Sequence variants of a minibinder against an HTH merR-type domain-containing protein

The target was an HTH merR-type domain-containing protein.

Target sequence: MSHYLISDIAKKTDLSTDTIRFYEKRGLIQPNFRASNQYRYYGEEALKRLIFIKRCRALGMSIKEIEYLIQLEQNPEQDCCEVNQMIDQHLIDISNKIKELQLFKKQLMALRESCNTPTTIDHCQILKALESIENS

Starting binder sequence: SELDRLIIALFAEGDLDEVLRLVAENVDRIEDTNLLADVVEEFEGRAEEFVDMLIEKIRAGNMSLNVFFLIRFVAKNPRYPPELKRRLARAASS

All structures and effects on binding were computed, not measured.

Trial 1 made the mutation A12Q, and the prediction was a probable large loss in affinity. In the starting design, A12 on binder helix 1 rested against target R21 and F22. With glutamine there, the binder could not be placed reliably on the target. Alanine has only a methyl group for a side chain and lets two helices approach closely, so the longer glutamine may have lacked room. The starting design remained the current lead, the sequence on which the next variant was built.

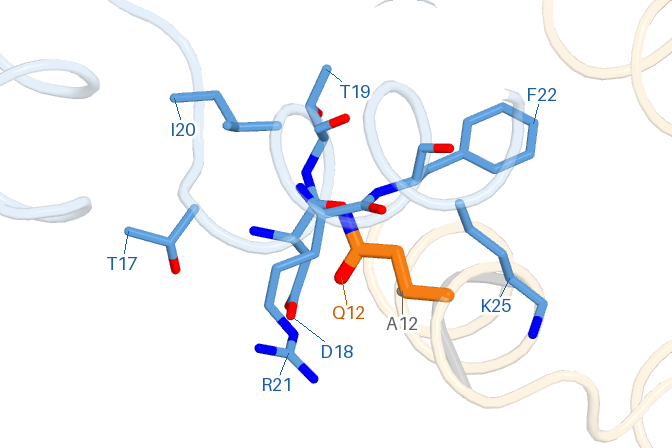
Binder mutation A12Q, with the variant laid onto the earlier design's pose, showing the old side chain in gray, the new one in orange and target residues, including D18, R21, F22 and K25, in blue. These views use one predicted model apiece and draw its polar contacts as dashes; some don't hold up in repeat predictions, and the text doesn't count them.

Trial 2 combined E42D and F68W, which as a pair appeared to disfavor predicted binding strongly. E42 on binder helix 3 had lain against target F22 and formed a salt bridge with target R26, while F68 on binder helix 5 had touched target E100 and F104. The variant gave no dependable model of the complex. Aspartate keeps the negative charge but is one methylene shorter and may have fallen short of the arginine, whereas tryptophan may have been too bulky. Either could have been responsible, and neither was kept.

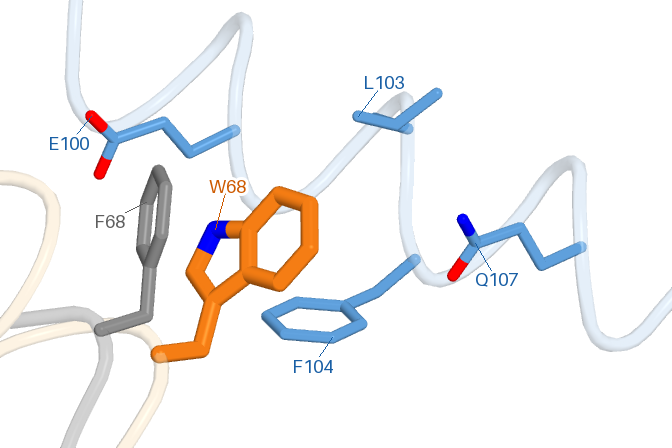
Binder mutation F68W beside target E100, L103, F104 and Q107.

In trial 3, the affinity of the I8R and F11L variant was estimated to be lower than that of the current lead. Both positions lie on binder helix 1, where I8 had contacted target D18 and F11 had contacted target F22. Arginine might have been expected to pair with the aspartate, but the variant's binding mode was too uncertain to show any such interaction. The cost of placing a charge at binder position 8 could not be separated from that of removing the ring at position 11. The current lead was unchanged.

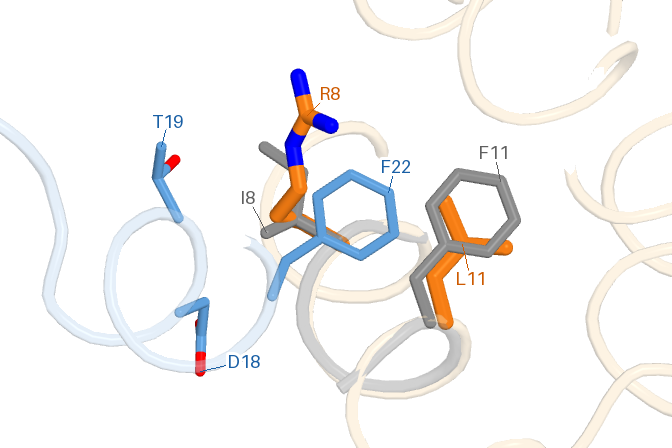
Binder mutations I8R and F11L with target D18, T19 and F22.

Trial 4 introduced A9R and F68R, and the calculations suggested that this variant might well bind more tightly than the current lead. On binder helix 1, R9 lay against target D18, as the alanine had. On binder helix 5, R68 kept the contact with target F104 but lost the one with target E100. A positive side chain beside the acidic target D18 plausibly improved charge complementarity, although no new salt bridge was seen at this stage and the contacts did not establish which mutation helped. Both were carried forward in the new current lead.

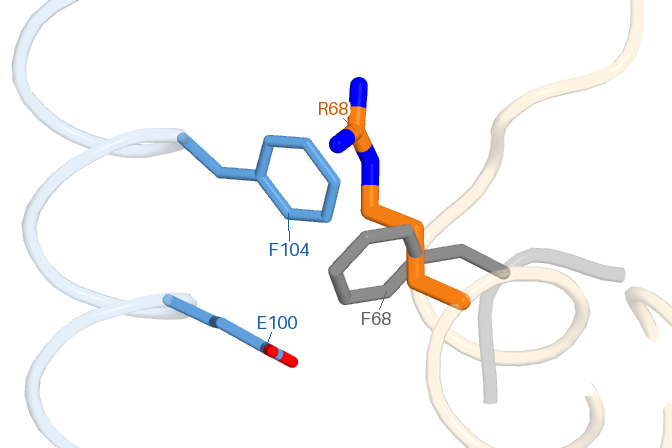
Binder mutation F68R beside target E100 and F104.

In trial 5, predicted affinity for the F11R and F73Y variant fell sharply. Binder F11 had packed against target F22, whereas F73 on binder helix 5 had made no consistent contact with the target. No trustworthy bound arrangement emerged for the variant. Putting a charged group in place of a hydrophobic partner of target F22 was the more direct explanation, but an effect of the added tyrosine hydroxyl on the binder's own fold could not be excluded. Both mutations were dropped.

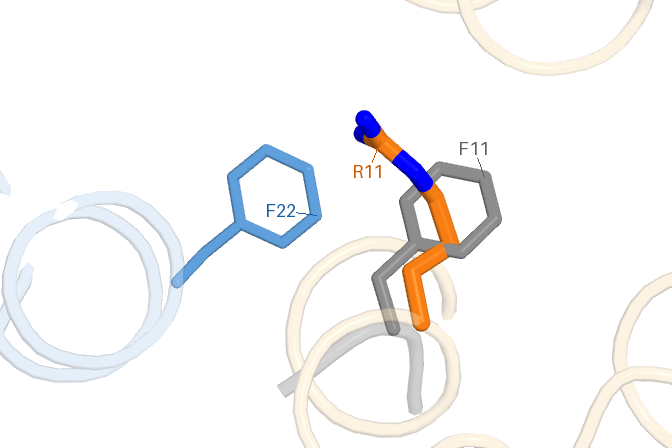
Binder mutation F11R next to target F22.

Carrying N34I and R79K in trial 6, the binder was predicted to attach to the target less firmly. N34 on binder helix 3 had rested on target R57 and hydrogen-bonded to its backbone. Isoleucine touched target R57 and G60, but its nonpolar side chain cannot make that hydrogen bond. In a binder loop, R79 had sat near the like-charged target K64, which the replacement lysine only grazed. The lost hydrogen bond was a likely cause of the decline, though it was not tested separately. The current lead was retained.

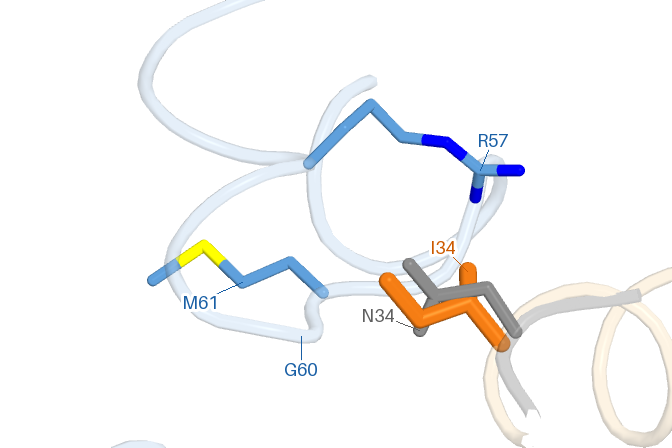
Binder mutation N34I with target R57, G60 and M61.

Trial 7 tested E44Y alone, and the computed result pointed to a large loss in affinity. E44, in the loop after binder helix 3, had formed a salt bridge with target K64, and the tyrosine variant could not be positioned with confidence. Tyrosine is both neutral and bulky, so it probably removed a useful attraction to the lysine and may also have fitted the loop poorly. The mutation was not kept.

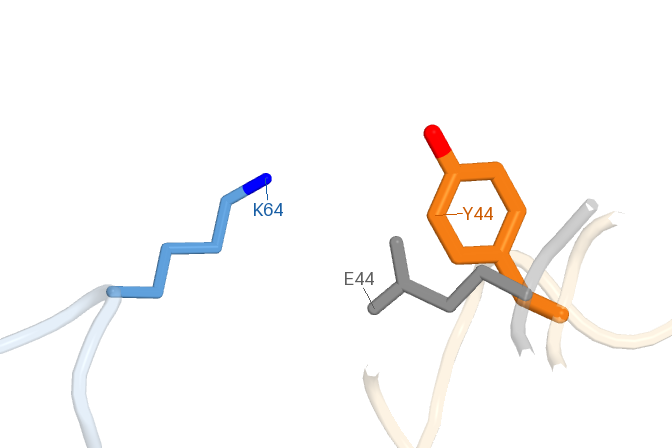
Binder mutation E44Y next to target K64.

Trial 8 paired A12E with R79A, and together they appeared to disfavor binding in the prediction. Binder A12 had sat against target R21 and F22, and binder R79 near target K64. On charge alone both changes looked reasonable, since one offered an acid to target R21 and the other removed a possible repulsion. Yet the variant had no well-defined position on the target. As with glutamine in trial 1, extra bulk at binder position 12 may have been the obstacle. The current lead stood.

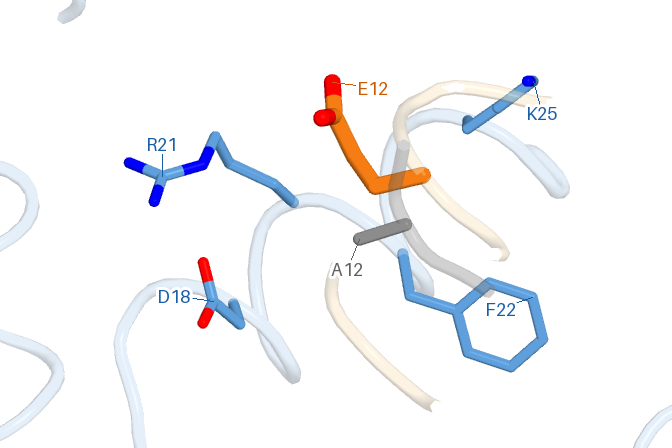
Binder mutation A12E among target D18, R21, F22 and K25.

In trial 9, the A12Y and F50I variant had an estimated affinity below that of the current lead. The contacts of binder A12 with target R21 and F22 gave way to an uncertain complex. F50 on binder helix 4 had no persistent target contact, so any effect of isoleucine there was probably indirect. Amide, acidic and aromatic replacements for binder A12 had now all appeared in poorer variants, consistent with a size limit, although only glutamine had been tested alone. Neither mutation was adopted.

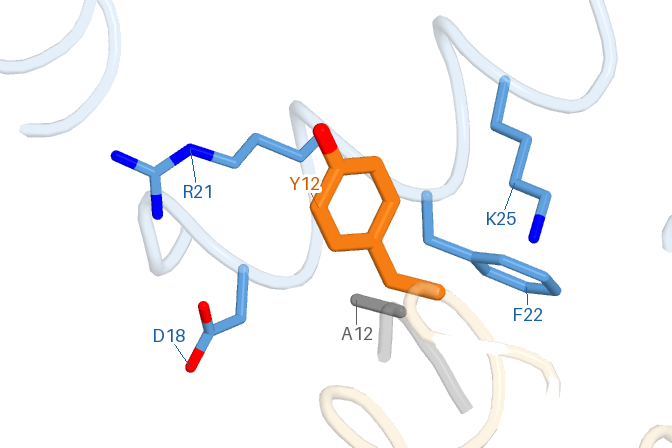
Binder mutation A12Y among target D18, R21, F22 and K25.

Trial 10 introduced E42Y and R72H, giving a variant that, as modelled, might well bind far less tightly than the current lead. Binder E42 had touched target F22 and paired with target R26, and R72 on binder helix 5 had paired with target E100. Contacts for the new residues could not be assigned reliably. Tyrosine is uncharged and histidine is mostly so at neutral pH, so two salt bridges were probably lost at once. The variant was set aside.

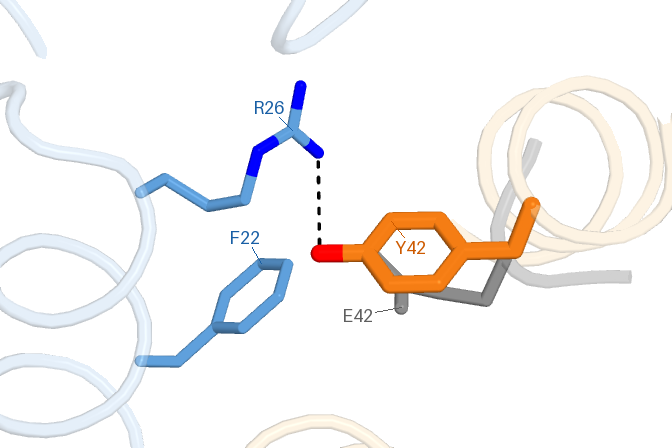
Binder mutation E42Y with target F22 and R26.

In trial 11, predicted affinity for the D38N and E42F variant dropped steeply. These acids, a turn apart on binder helix 3, had formed salt bridges with target R57 and R26, respectively, and without them no convincing complex was obtained. Asparagine preserves the shape of aspartate but not its charge. Phenylalanine could in principle pack against target F22 but cannot form a salt bridge with target R26. The result suggested that this helix face needed negative charge, without showing which acid mattered more. Both acids stayed in the current lead.

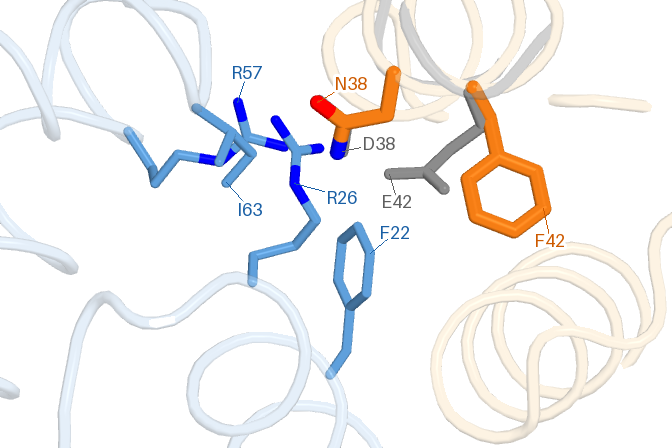
Binder mutations D38N and E42F, with the variant laid onto the earlier design's pose, near target F22, R26, R57 and I63.

With E41K and R79K in trial 12, the binder was expected to hold the target much less firmly. E41 on binder helix 3 had made a salt bridge with target R26, a hydrogen bond with target S62 and a packing contact with target K64. The variant's placement on the target was unresolved. R79K conserved the positive charge near target K64, whereas E41K reversed a charge between basic target residues, making it the likelier source of the loss. Neither was carried forward.

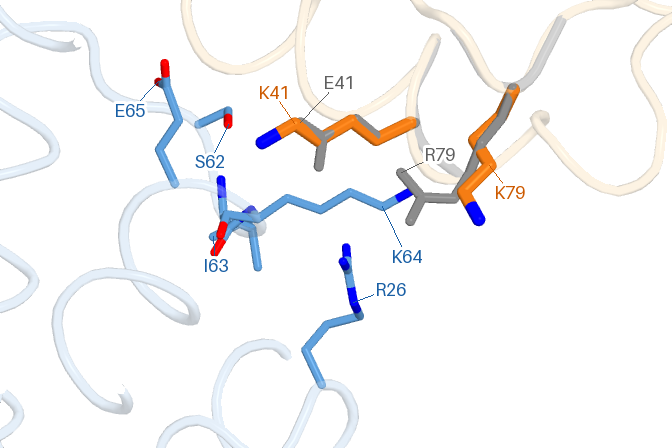
Binder mutations E41K and R79K, with the variant laid onto the earlier design's pose, near target R26, S62, I63, K64 and E65.

Trial 13 made the single mutation A37Q, and the prediction was a probable gain in affinity. A37 on binder helix 3 had made no lasting contact with the target, but glutamine reached S62 in a target loop. Nearby, binder N34 gained a hydrogen bond from its backbone to target R57. The longer polar side chain seemed to span a gap that alanine could not, and may have helped to seat the helix. This variant, which also carried A9R and F68R, became the current lead.

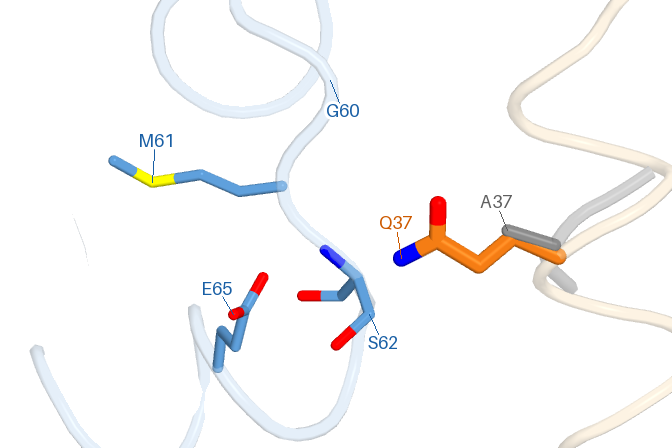
Binder mutation A37Q with target G60, M61, S62 and E65.

Trial 14 combined I8Y and F11L, which taken together appeared to favor predicted binding. In the current lead, binder I8 touched target D18 and T19, and tyrosine kept both contacts while extending to target F22. Binder L11 still packed against target F22 and added a hydrogen bond from its backbone to target K25. Elsewhere, binder R5 came to rest on target S16, binder N34 gained another hydrogen bond to target R57, and binder D38 met target I63, suggesting a small adjustment across the interface. F11L had also been present in the poorer variant of trial 3, which hinted that tyrosine suited position 8 better than arginine, although the backgrounds differed. Both mutations entered the current lead.

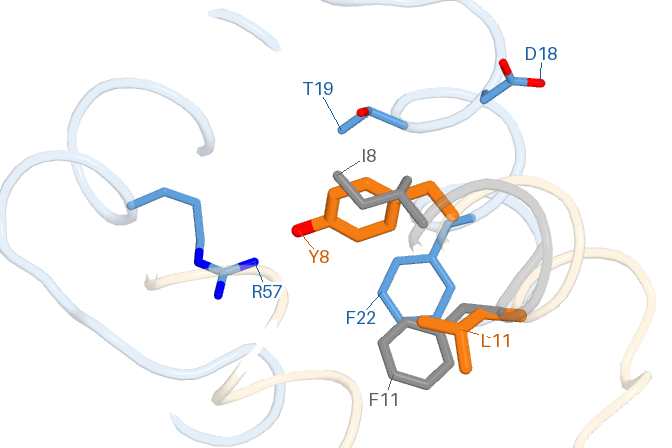
Binder mutations I8Y and F11L with target D18, T19, F22 and R57.

In trial 15, the affinity of the E41K and E44D variant was estimated to be far below that of the current lead. Binder K41 lost the glutamate's interactions with target R26, S62 and K64 and instead placed a positive charge near target R26. The shorter binder D44 no longer bridged to target K64, and binder D38 lost its contact with target I63. Both variants containing E41K had thus fared very poorly, supporting charge repulsion as a cause, though the shortened loop side chain may have contributed here. The current lead was kept.

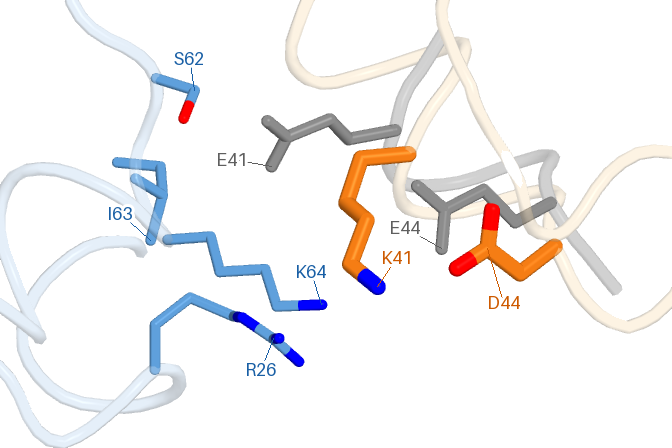
Binder mutations E41K and E44D with target R26, S62, I63 and K64.

Trial 16 tested R79D, which taken alone gave a variant predicted to bind about as tightly as the current lead. Aspartate turned the like-charge approach of binder R79 to target K64 into a salt bridge, and binder Q37 gained a hydrogen bond to the backbone of target G60. These apparently favorable contacts did not explain the neutral outcome, although a salt bridge from a loop can contribute little when water competes for both charges. The mutation was not adopted.

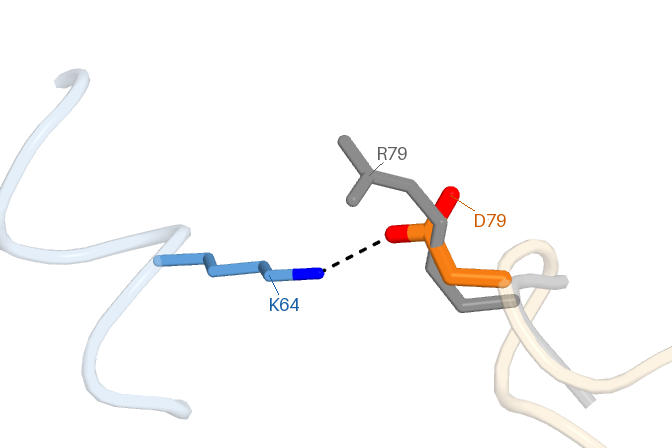
Binder mutation R79D next to target K64.

The best design overall was that of trial 14, carrying I8Y, A9R, F11L, A37Q and F68R. It ranked far above the starting design in predicted binding, and its interface was modelled with confidence.

Final binder sequence: SELDRLIYRLLAEGDLDEVLRLVAENVDRIEDTNLLQDVVEEFEGRAEEFVDMLIEKIRAGNMSLNVRFLIRFVAKNPRYPPELKRRLARAASS

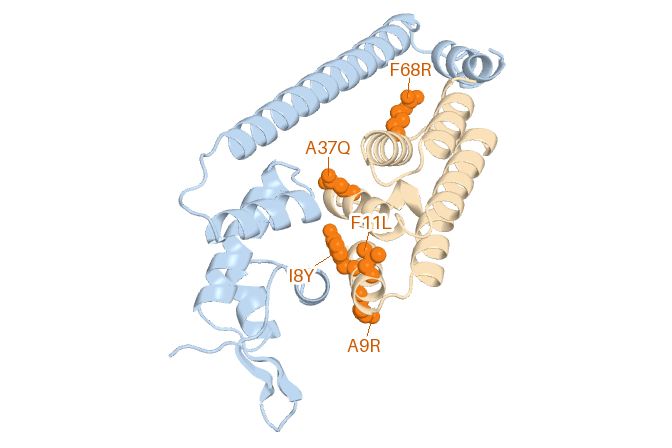
The whole final complex, with the target in pale blue, the binder in pale orange and side chains that differ from the start as orange spheres.

Overall, the predictions favored a binder that engaged this target mainly through helices 1 and 3. On binder helix 1, they favored aromatic or hydrophobic side chains around target F22, supplied by Y8, L11 and a small A12, together with R9, which formed a salt bridge with target D18 in the final model. On binder helix 3 and the following loop, they favored acids facing the target's basic residues: D38 for target R57, E41 and E42 for target R26, and E44 for target K64. Two binder amides completed this face, with N34 hydrogen-bonding to target R57 and Q37 reaching target S62. Binder helix 5 retained only the salt bridge from K76 to target D93.

The clearest things to avoid, according to the predictions, were a larger side chain at binder position 12 and an aromatic ring in place of binder E44. Evidence from paired mutations also argued against arginine at binder position 8 or 11, a nonpolar residue at 34, a positive charge at 41, loss of the charge at 38 or 42, and shortening of the glutamates at 42 and 44.